# Binder variants against phosphoribosyl-ATP pyrophosphatase

The target was a bacterial phosphoribosyl-ATP pyrophosphatase.

Target sequence: MKCGISAAMFEQVYEVIRERKQSSPEKSYVASLMTKGTDAILKKIGEESAEVIIAAKNKNRDEQIHEITDLCFHMLVLMVDQGLTPEDISREFEKRFGQSGLEEKAQRQ

Starting minibinder: SEAEDNGKWNLSEAELKELFDILRNLIETLIRGAAAAGNKSVAISMIEIGLRVHRRVRRNSKSPKLRREIRDRRRELRRMKRALQ

Backbone model:
Amino acid sequence: MKCGISAAMFEQVYEVIRERKQSSPEKSYVASLMTKGTDAILKKIGEESAEVIIAAKNKNRDEQIHEITDLCFHMLVLMVDQGLTPEDISREFEKRFGQSGLEEKAQRQ
Amino acid sequence: SEAEDNGKWNLSEAELKELFDILRNLIETLIRGAAAAGNKSVAISMIEIGLRVHRRVRRNSKSPKLRREIRDRRRELRRMKRALQ
Repeated sequence: MKCGISAAMFEQVYEVIRERKQSSPEKSYVASLMTKGTDAILKKIGEESAEVIIAAKNKNRDEQIHEITDLCFHMLVLMVDQGLTPEDISREFEKRFGQSGLEEKAQRQ
Repeated sequence: SEAEDNGKWNLSEAELKELFDILRNLIETLIRGAAAAGNKSVAISMIEIGLRVHRRVRRNSKSPKLRREIRDRRRELRRMKRALQ
């Protein structure tokens, strides 16, 4: 399965964003967005979230790939902006998947 | 591209209703989250996103009931935007 390749890709994109954050805003979309501030990043995440939903409901494969990629990209931009790492997210996933969701729900009943 | 895509969706009215409900919930959550954080600028931006995406759903619906429901929601969003400005 290609999950390990996907995780490495997100780490690679994260590091590219960190590097571009240090560029001048005139030369980098990332630097420009971060100079505008966190609210600009949050606005993009809201926009891309709505577009992902529309693309998925329309069952348009290419639009889904495009909008999901844009959403993921801007979430990574937010993570760099806030000092969060892909490893932080991986630890959260491991926490959730190290305990069965069905067993957890049954224990709560 | 957007210019060559005339925006036609091949969704049934039931599917359009489902899409509207999902988008409404997302937008409402984003507005409430921004407002709870005291961020009027982000809240206004989420309202503007909601107005745009709800209009796109309405343009694809022929159901008078769904179109009225969306129109009423868009009026609510416009009132909320004015209240924040």

All structures and effects on binding described here were predicted by computation, and none was measured in a laboratory.

## The charged contacts and helix 3

Round 1 combined E18K in the binder's helix 2 with R56L in helix 3, and predicted affinity decreased. Binder Glu18 had formed a salt bridge with target Lys57, and binder Arg56 another with target Glu51. The variant could not be placed reliably, but reversing one charge and removing the other presumably cost both pairings. The starting sequence remained the working design.

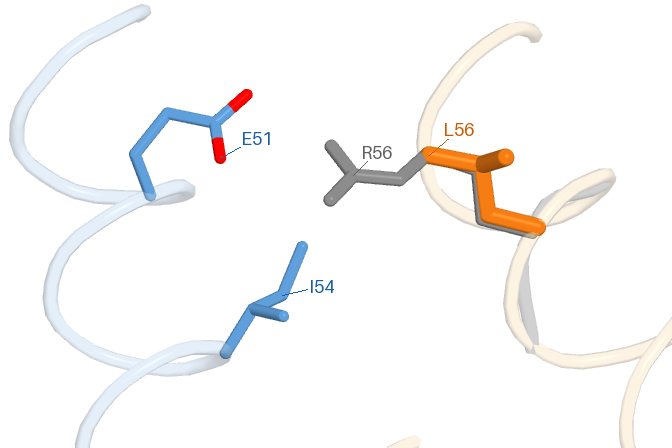
R56L laid onto the earlier design's pose, with the old side chain in gray, the new one in orange, and target Glu51 and Ile54 in blue. Each close-up shows one of several predicted models, with close polar atoms joined by dashes; the text follows the consensus of the predictions, so the two can differ.

In round 2, M46Y in helix 3 was predicted to strengthen binding. The methionine had rested against target Lys43 and Gly46. The tyrosine lay against Leu42 and Gly46 and hydrogen-bonded to the Leu42 backbone. A glycine leaves a shallow spot on a helix, which probably suited a flat ring with a hydroxyl able to reach the main chain. Tyr46 entered the working design.

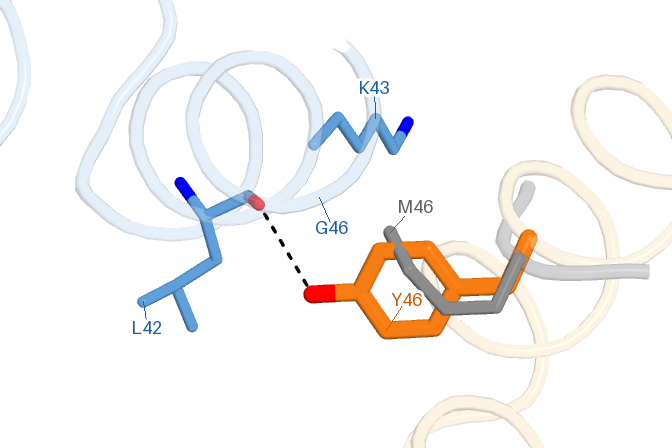
M46Y beside target Leu42, Lys43 and Gly46.

Round 3 paired the loop replacement N10L with Y46R, and predicted affinity decreased sharply. Binder Asn10 had only grazed target Asn58, so the likelier cause was trading the well-seated Tyr46 ring for a flexible, charged chain. With no dependable pose and both changes made together, that remained an inference. Neither was kept.

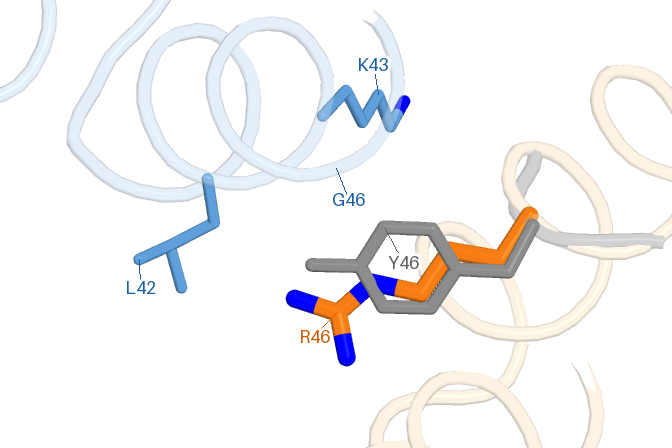
Y46R laid onto the earlier design's pose, with target Leu42, Lys43 and Gly46.

W9S and V42N, in round 4, were predicted to impair binding severely and were dropped. Trp9 in the binder's loop had covered target Ile54 and Asn58, while Val42 in helix 3 had leaned on target Asp39. No trustworthy pose emerged. Both replacements exchanged nonpolar surface for a small polar group, so lost packing at either site could have been responsible.

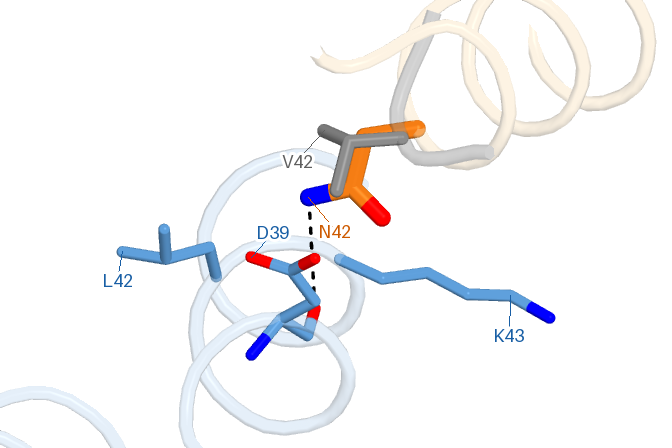
V42N with target Asp39, Leu42 and Lys43.

## Helices 2 and 4

Predicted affinity increased in round 5 with L26H in helix 2. The leucine had touched target Ser49, Ala50 and Ile53. Histidine stayed against Ala50 and Ile53 and made a hydrogen bond to Ser49, while nearby binder Ile22 gained contact with target Lys57. The ring seemed suited to this mixed patch, offering the serine a polar partner while still covering its nonpolar neighbours. His26 was carried forward.

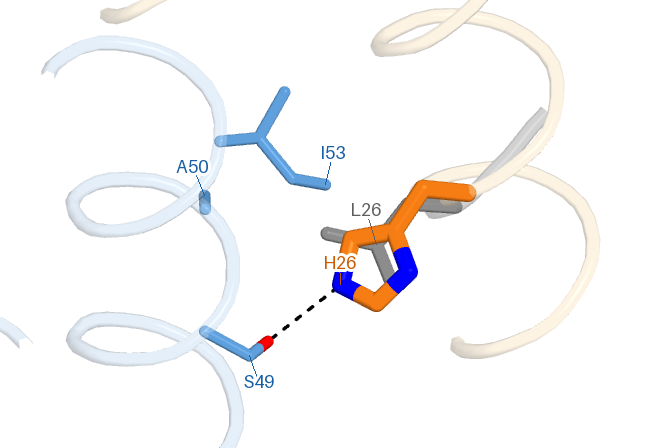
L26H next to target Ser49, Ala50 and Ile53.

Round 6 introduced M80R in helix 4 and left predicted affinity essentially unchanged. Neither side chain made lasting contact with the target, which probably explained why the added charge mattered so little. The working design kept Met80.

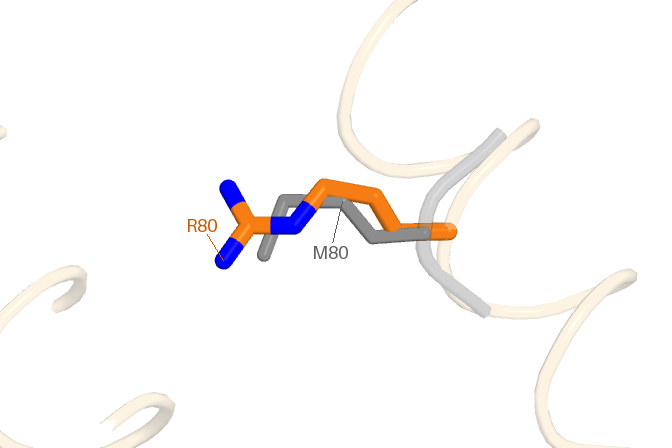
M80R, with no target residue close enough to be drawn.

## The loops and the neighbouring helices

Together, the loop replacements G7Q and L11M in round 7 were predicted to improve binding. Binder Gly7 had had no stable partner, whereas Gln7 brushed target Asn58 and Glu63. Met11 preserved the leucine's contact with target Asn58 and also reached Lys57, plausibly because methionine is longer and more flexible. The backbone of binder Asn10 gained a hydrogen bond to target Asn58, although binder Glu4 now sat near the like charges of target Glu51 and Glu67. A better-seated loop may have outweighed that repulsion. Both replacements were kept, with their separate contributions unresolved.

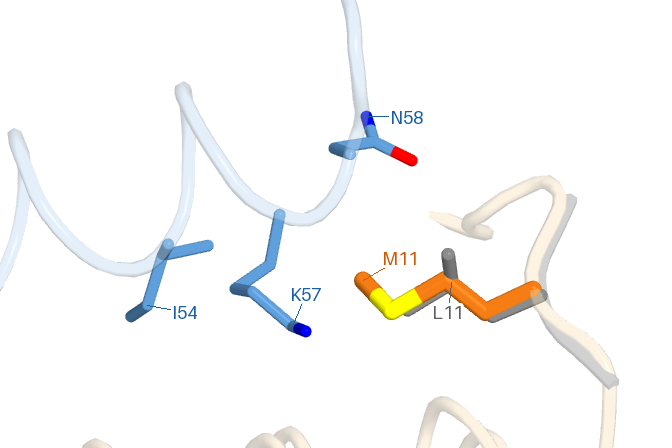
L11M with target Ile54, Lys57 and Asn58.

Round 8 brought L23Y in helix 2 and N39Y in the loop before helix 3, with a large decrease in predicted affinity. Binder Leu23 had nestled against target Ile53 and Ile54, but tyrosine met Ala50 and Ile53 instead. Binder Leu19 also lost target Ile54, and binder Ile22 lost Ile53, as though the larger ring had disturbed the hydrophobic cluster. At binder position 39, a hydrogen bond to target Asp39 gave way to a glancing contact. The pair was discarded.

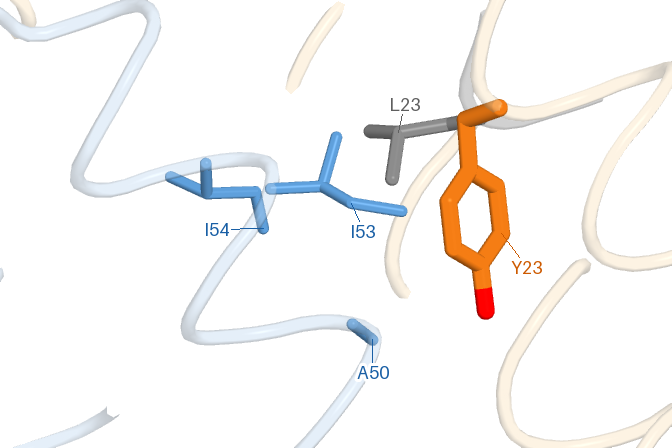
L23Y beside target Ala50, Ile53 and Ile54.

Shortening a helix 3 side chain with I49V, in round 9, made no appreciable difference to predicted binding. Valine lay against target Glu47 as isoleucine had, suggesting that the extra carbon contributed little. Ile49 stayed in the working design.

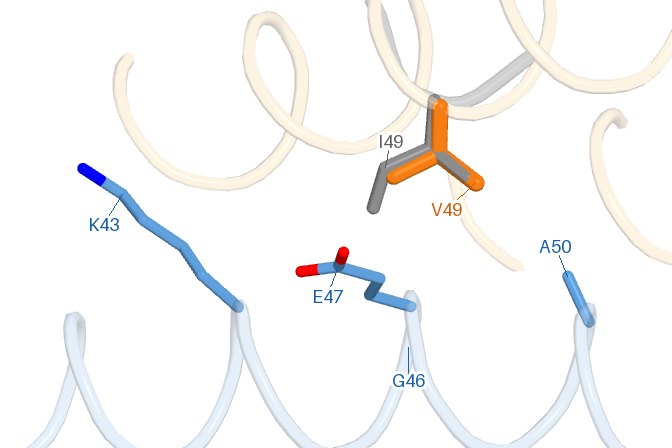
I49V with target Lys43, Gly46, Glu47 and Ala50.

In round 10, M11H was predicted to weaken binding. Histidine hydrogen-bonded to target Asn58 but gave up the methionine's packing against Lys57 and Asn58. Also lost were the backbone hydrogen bond from binder Asn10 to Asn58, a salt bridge between binder Glu15 and target Lys59, and the contact of binder Leu19 with target Ile54. The new bond apparently did not repay the disturbance around it, and Met11 was retained.

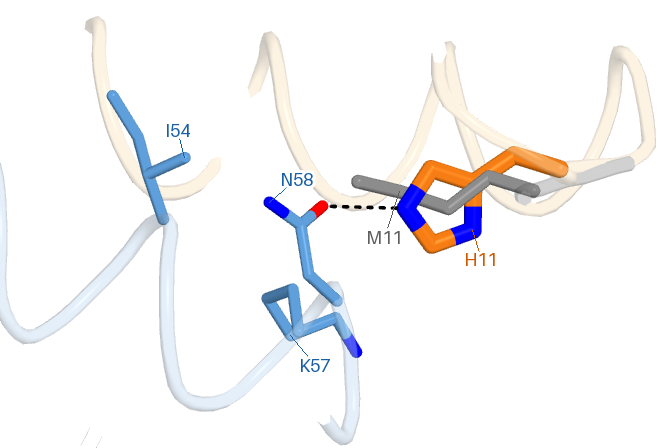
M11H near target Ile54, Lys57 and Asn58.

Round 11 tested N39Y alone, and predicted affinity decreased. Again the hydrogen bond to target Asp39 disappeared and the tyrosine made only marginal contact, so the short amide seemed the better fit and was kept. The decrease was smaller than in round 8, against the same working design, implying that L23Y had added a cost there.

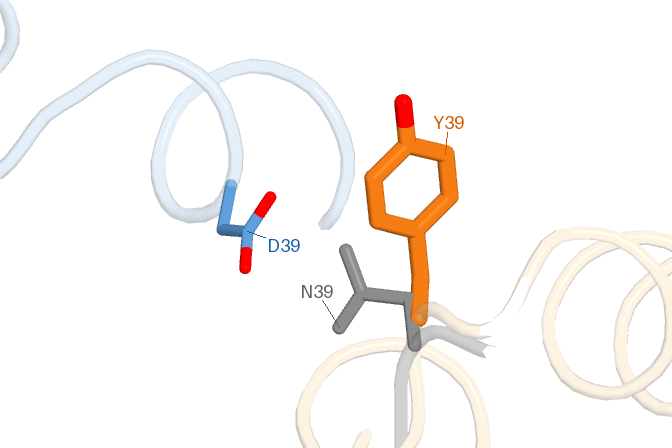
N39Y and target Asp39.

## Around the target's glutamates and lysines

Round 12 joined E4K in helix 1 to I49L in helix 3, and the pair was predicted to strengthen binding. Where binder Glu4 had faced the negative charges of target Glu51 and Glu67, Lys4 lay along Glu51 and formed a salt bridge with Glu67. Binder Leu49 still met target Glu47 and now also reached Gly46 and Ala50, perhaps because leucine branches farther from the backbone than isoleucine or valine. Charge matching, broader packing or both could have accounted for the gain. Both replacements joined the working design.

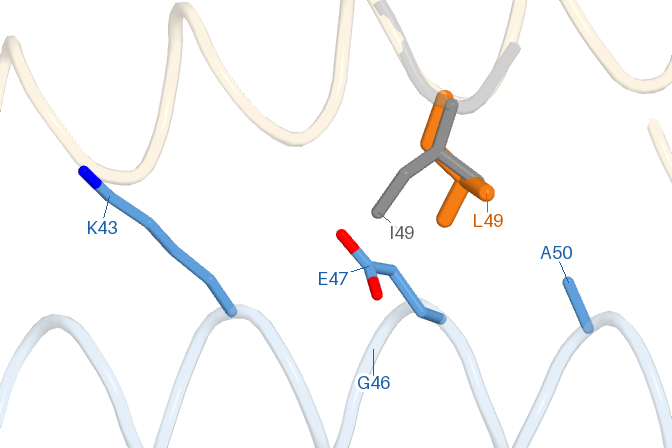
I49L among target Lys43, Gly46, Glu47 and Ala50.

With M11A and E15Q in round 13, predicted affinity decreased. Alanine scarcely reached target Asn58 and no longer met Lys57, while the neutral glutamine in helix 2 lost the salt bridge to target Lys59. Binder Asn10 lost its backbone hydrogen bond, and binder Ile22 parted from target Ile53. Either the shorter side chain or the missing charge might have loosened this region, and neither replacement was adopted.

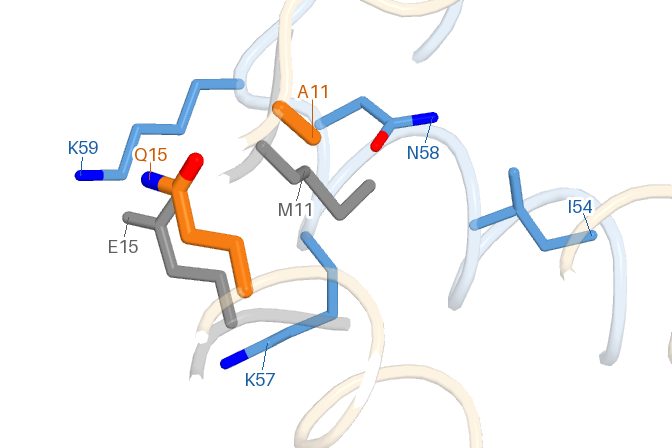
M11A and E15Q with target Ile54, Lys57, Asn58 and Lys59.

S45W, the helix 3 replacement in round 14, was predicted to impair binding. Tryptophan maintained the serine's contact with target Lys43 and added a hydrogen bond to its backbone. Along the same binder helix, however, Val42 lost target Leu42, Leu49 lost target Gly46, and Arg52 lost its salt bridge to target Glu47. The bulky indole may have kept the helix from settling closely. Ser45 remained.

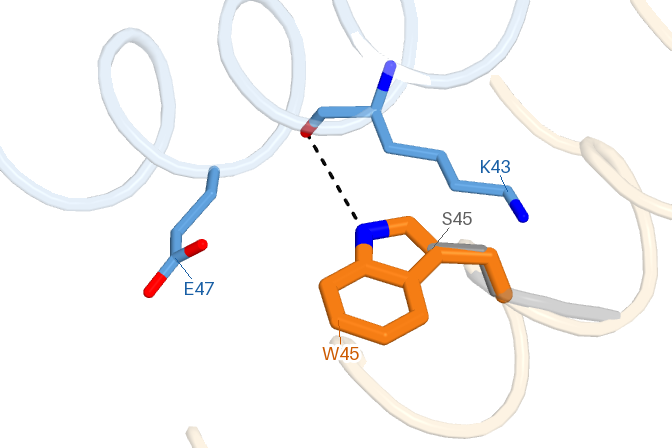
S45W beside target Lys43 and Glu47.

## Helix 2 and the target's isoleucines

Round 15 combined L19A with L23Y and was predicted to weaken binding greatly. Binder Leu19 had spanned target Ile54 and Lys57, but alanine met only Lys57. Binder Tyr23 merely skimmed target Ile53, where leucine had engaged both Ile53 and Ile54, and binder Leu49 lost target Gly46. A smaller neighbour evidently did not rescue the tyrosine, and uncovering Ile54 was a likely cost. Both leucines were kept.

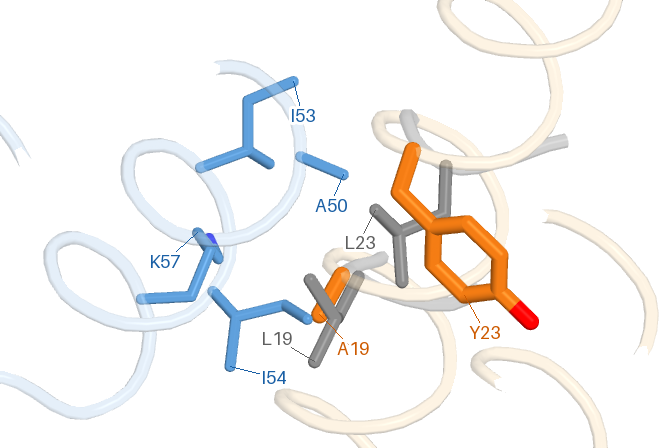
L19A and L23Y with target Ala50, Ile53, Ile54 and Lys57.

E18W and H26V followed in round 16, and predicted affinity decreased steeply. Tryptophan offered target Lys57 only a faint contact in place of the salt bridge. Valine still touched target Ile53, but its side chain could not hydrogen-bond to Ser49. Binder Leu23 gained target Ala50, while binder Val42 lost target Leu42 and Lys43. Hydrophobic surface seemed a poor substitute for the polar pairings, though the loss could not be divided between the replacements. The working design stood.

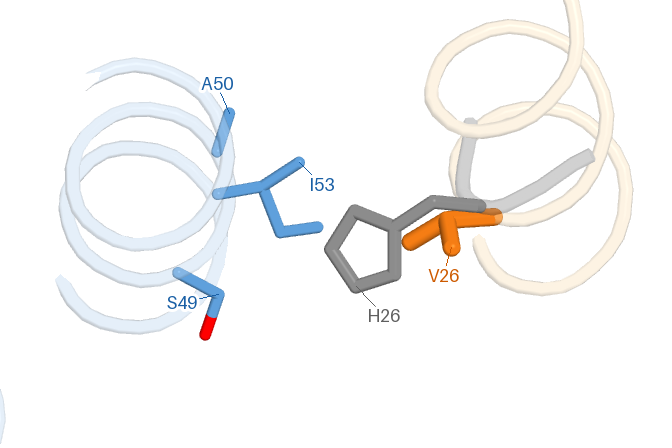
H26V next to target Ser49, Ala50 and Ile53.

In round 17, L19F and S45T were predicted to impair binding substantially, far below the level of the working design. Phenylalanine added target Ile53 to the leucine's contacts with Ile54 and Lys57, and threonine met target Lys43 as serine had. Binder His26 and Leu30 picked up target Ala50 and Gly46, respectively. Yet binder Glu15 and Glu18 lost their salt bridges to target Lys59 and Lys57, and binder Ile22 lost target Ile53. The larger ring may have shifted helix 2, though a cost from the branched threonine could not be excluded. Neither was kept.

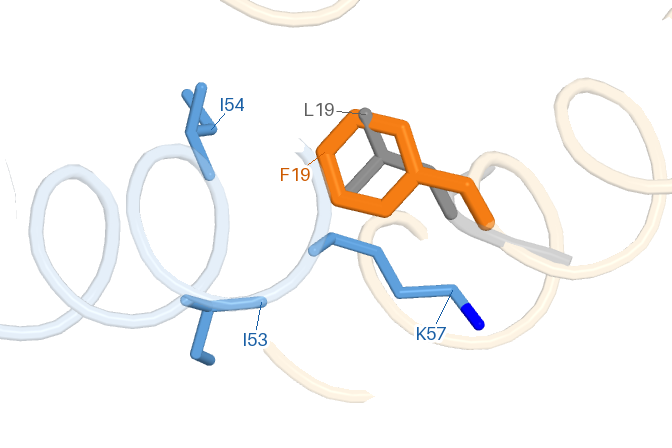
L19F with target Ile53, Ile54 and Lys57.

## The whole interface

The best design overall came from round 12 and carried E4K, G7Q, L11M, L26H, M46Y and I49L. Its predicted binding was far better than that of the start, and its interface was modelled with confidence.

Final sequence: SEAKDNQKWNMSEAELKELFDILRNHIETLIRGAAAAGNKSVAISYIELGLRVHRRVRRNSKSPKLRREIRDRRRELRRMKRALQ

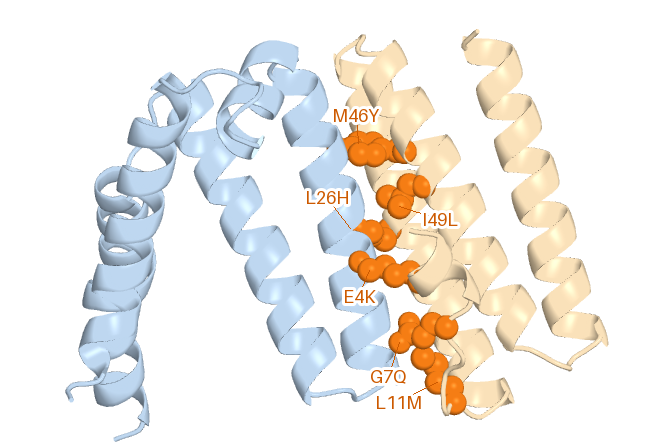
The whole final complex, with the target in pale blue, the binder in pale orange, and side chains that differ from the start as orange spheres.

The predictions favored a binder that covered target Ile53 and Ile54 with aliphatic Leu19, Ile22, Leu23 and Val53, alongside aromatic Trp9. Around target Gly46, they favored binder Tyr46, whose ring packed while it hydrogen-bonded to the Leu42 backbone, in the company of Val42, Leu49 and a small Ser45. Polar His26 and Asn39 suited target Ser49 and Asp39, and flexible Met11 suited target Lys57 and Asn58.

The preferred design also matched charges: binder Glu15 and Glu18 faced target Lys59 and Lys57, while binder Lys4, Arg52 and Arg56 faced target Glu67, Glu47 and Glu51. Several of these packing and charged positions were changed only in pairs or never varied, so their individual importance was less certain.

The predictions disfavored variants that removed those charge pairs, stripped packing from the binder's loop, or put aromatic bulk at binder positions 19, 23, 39 or 45. An added hydrogen bond or contact tended to be favored only when the neighbouring interactions largely survived.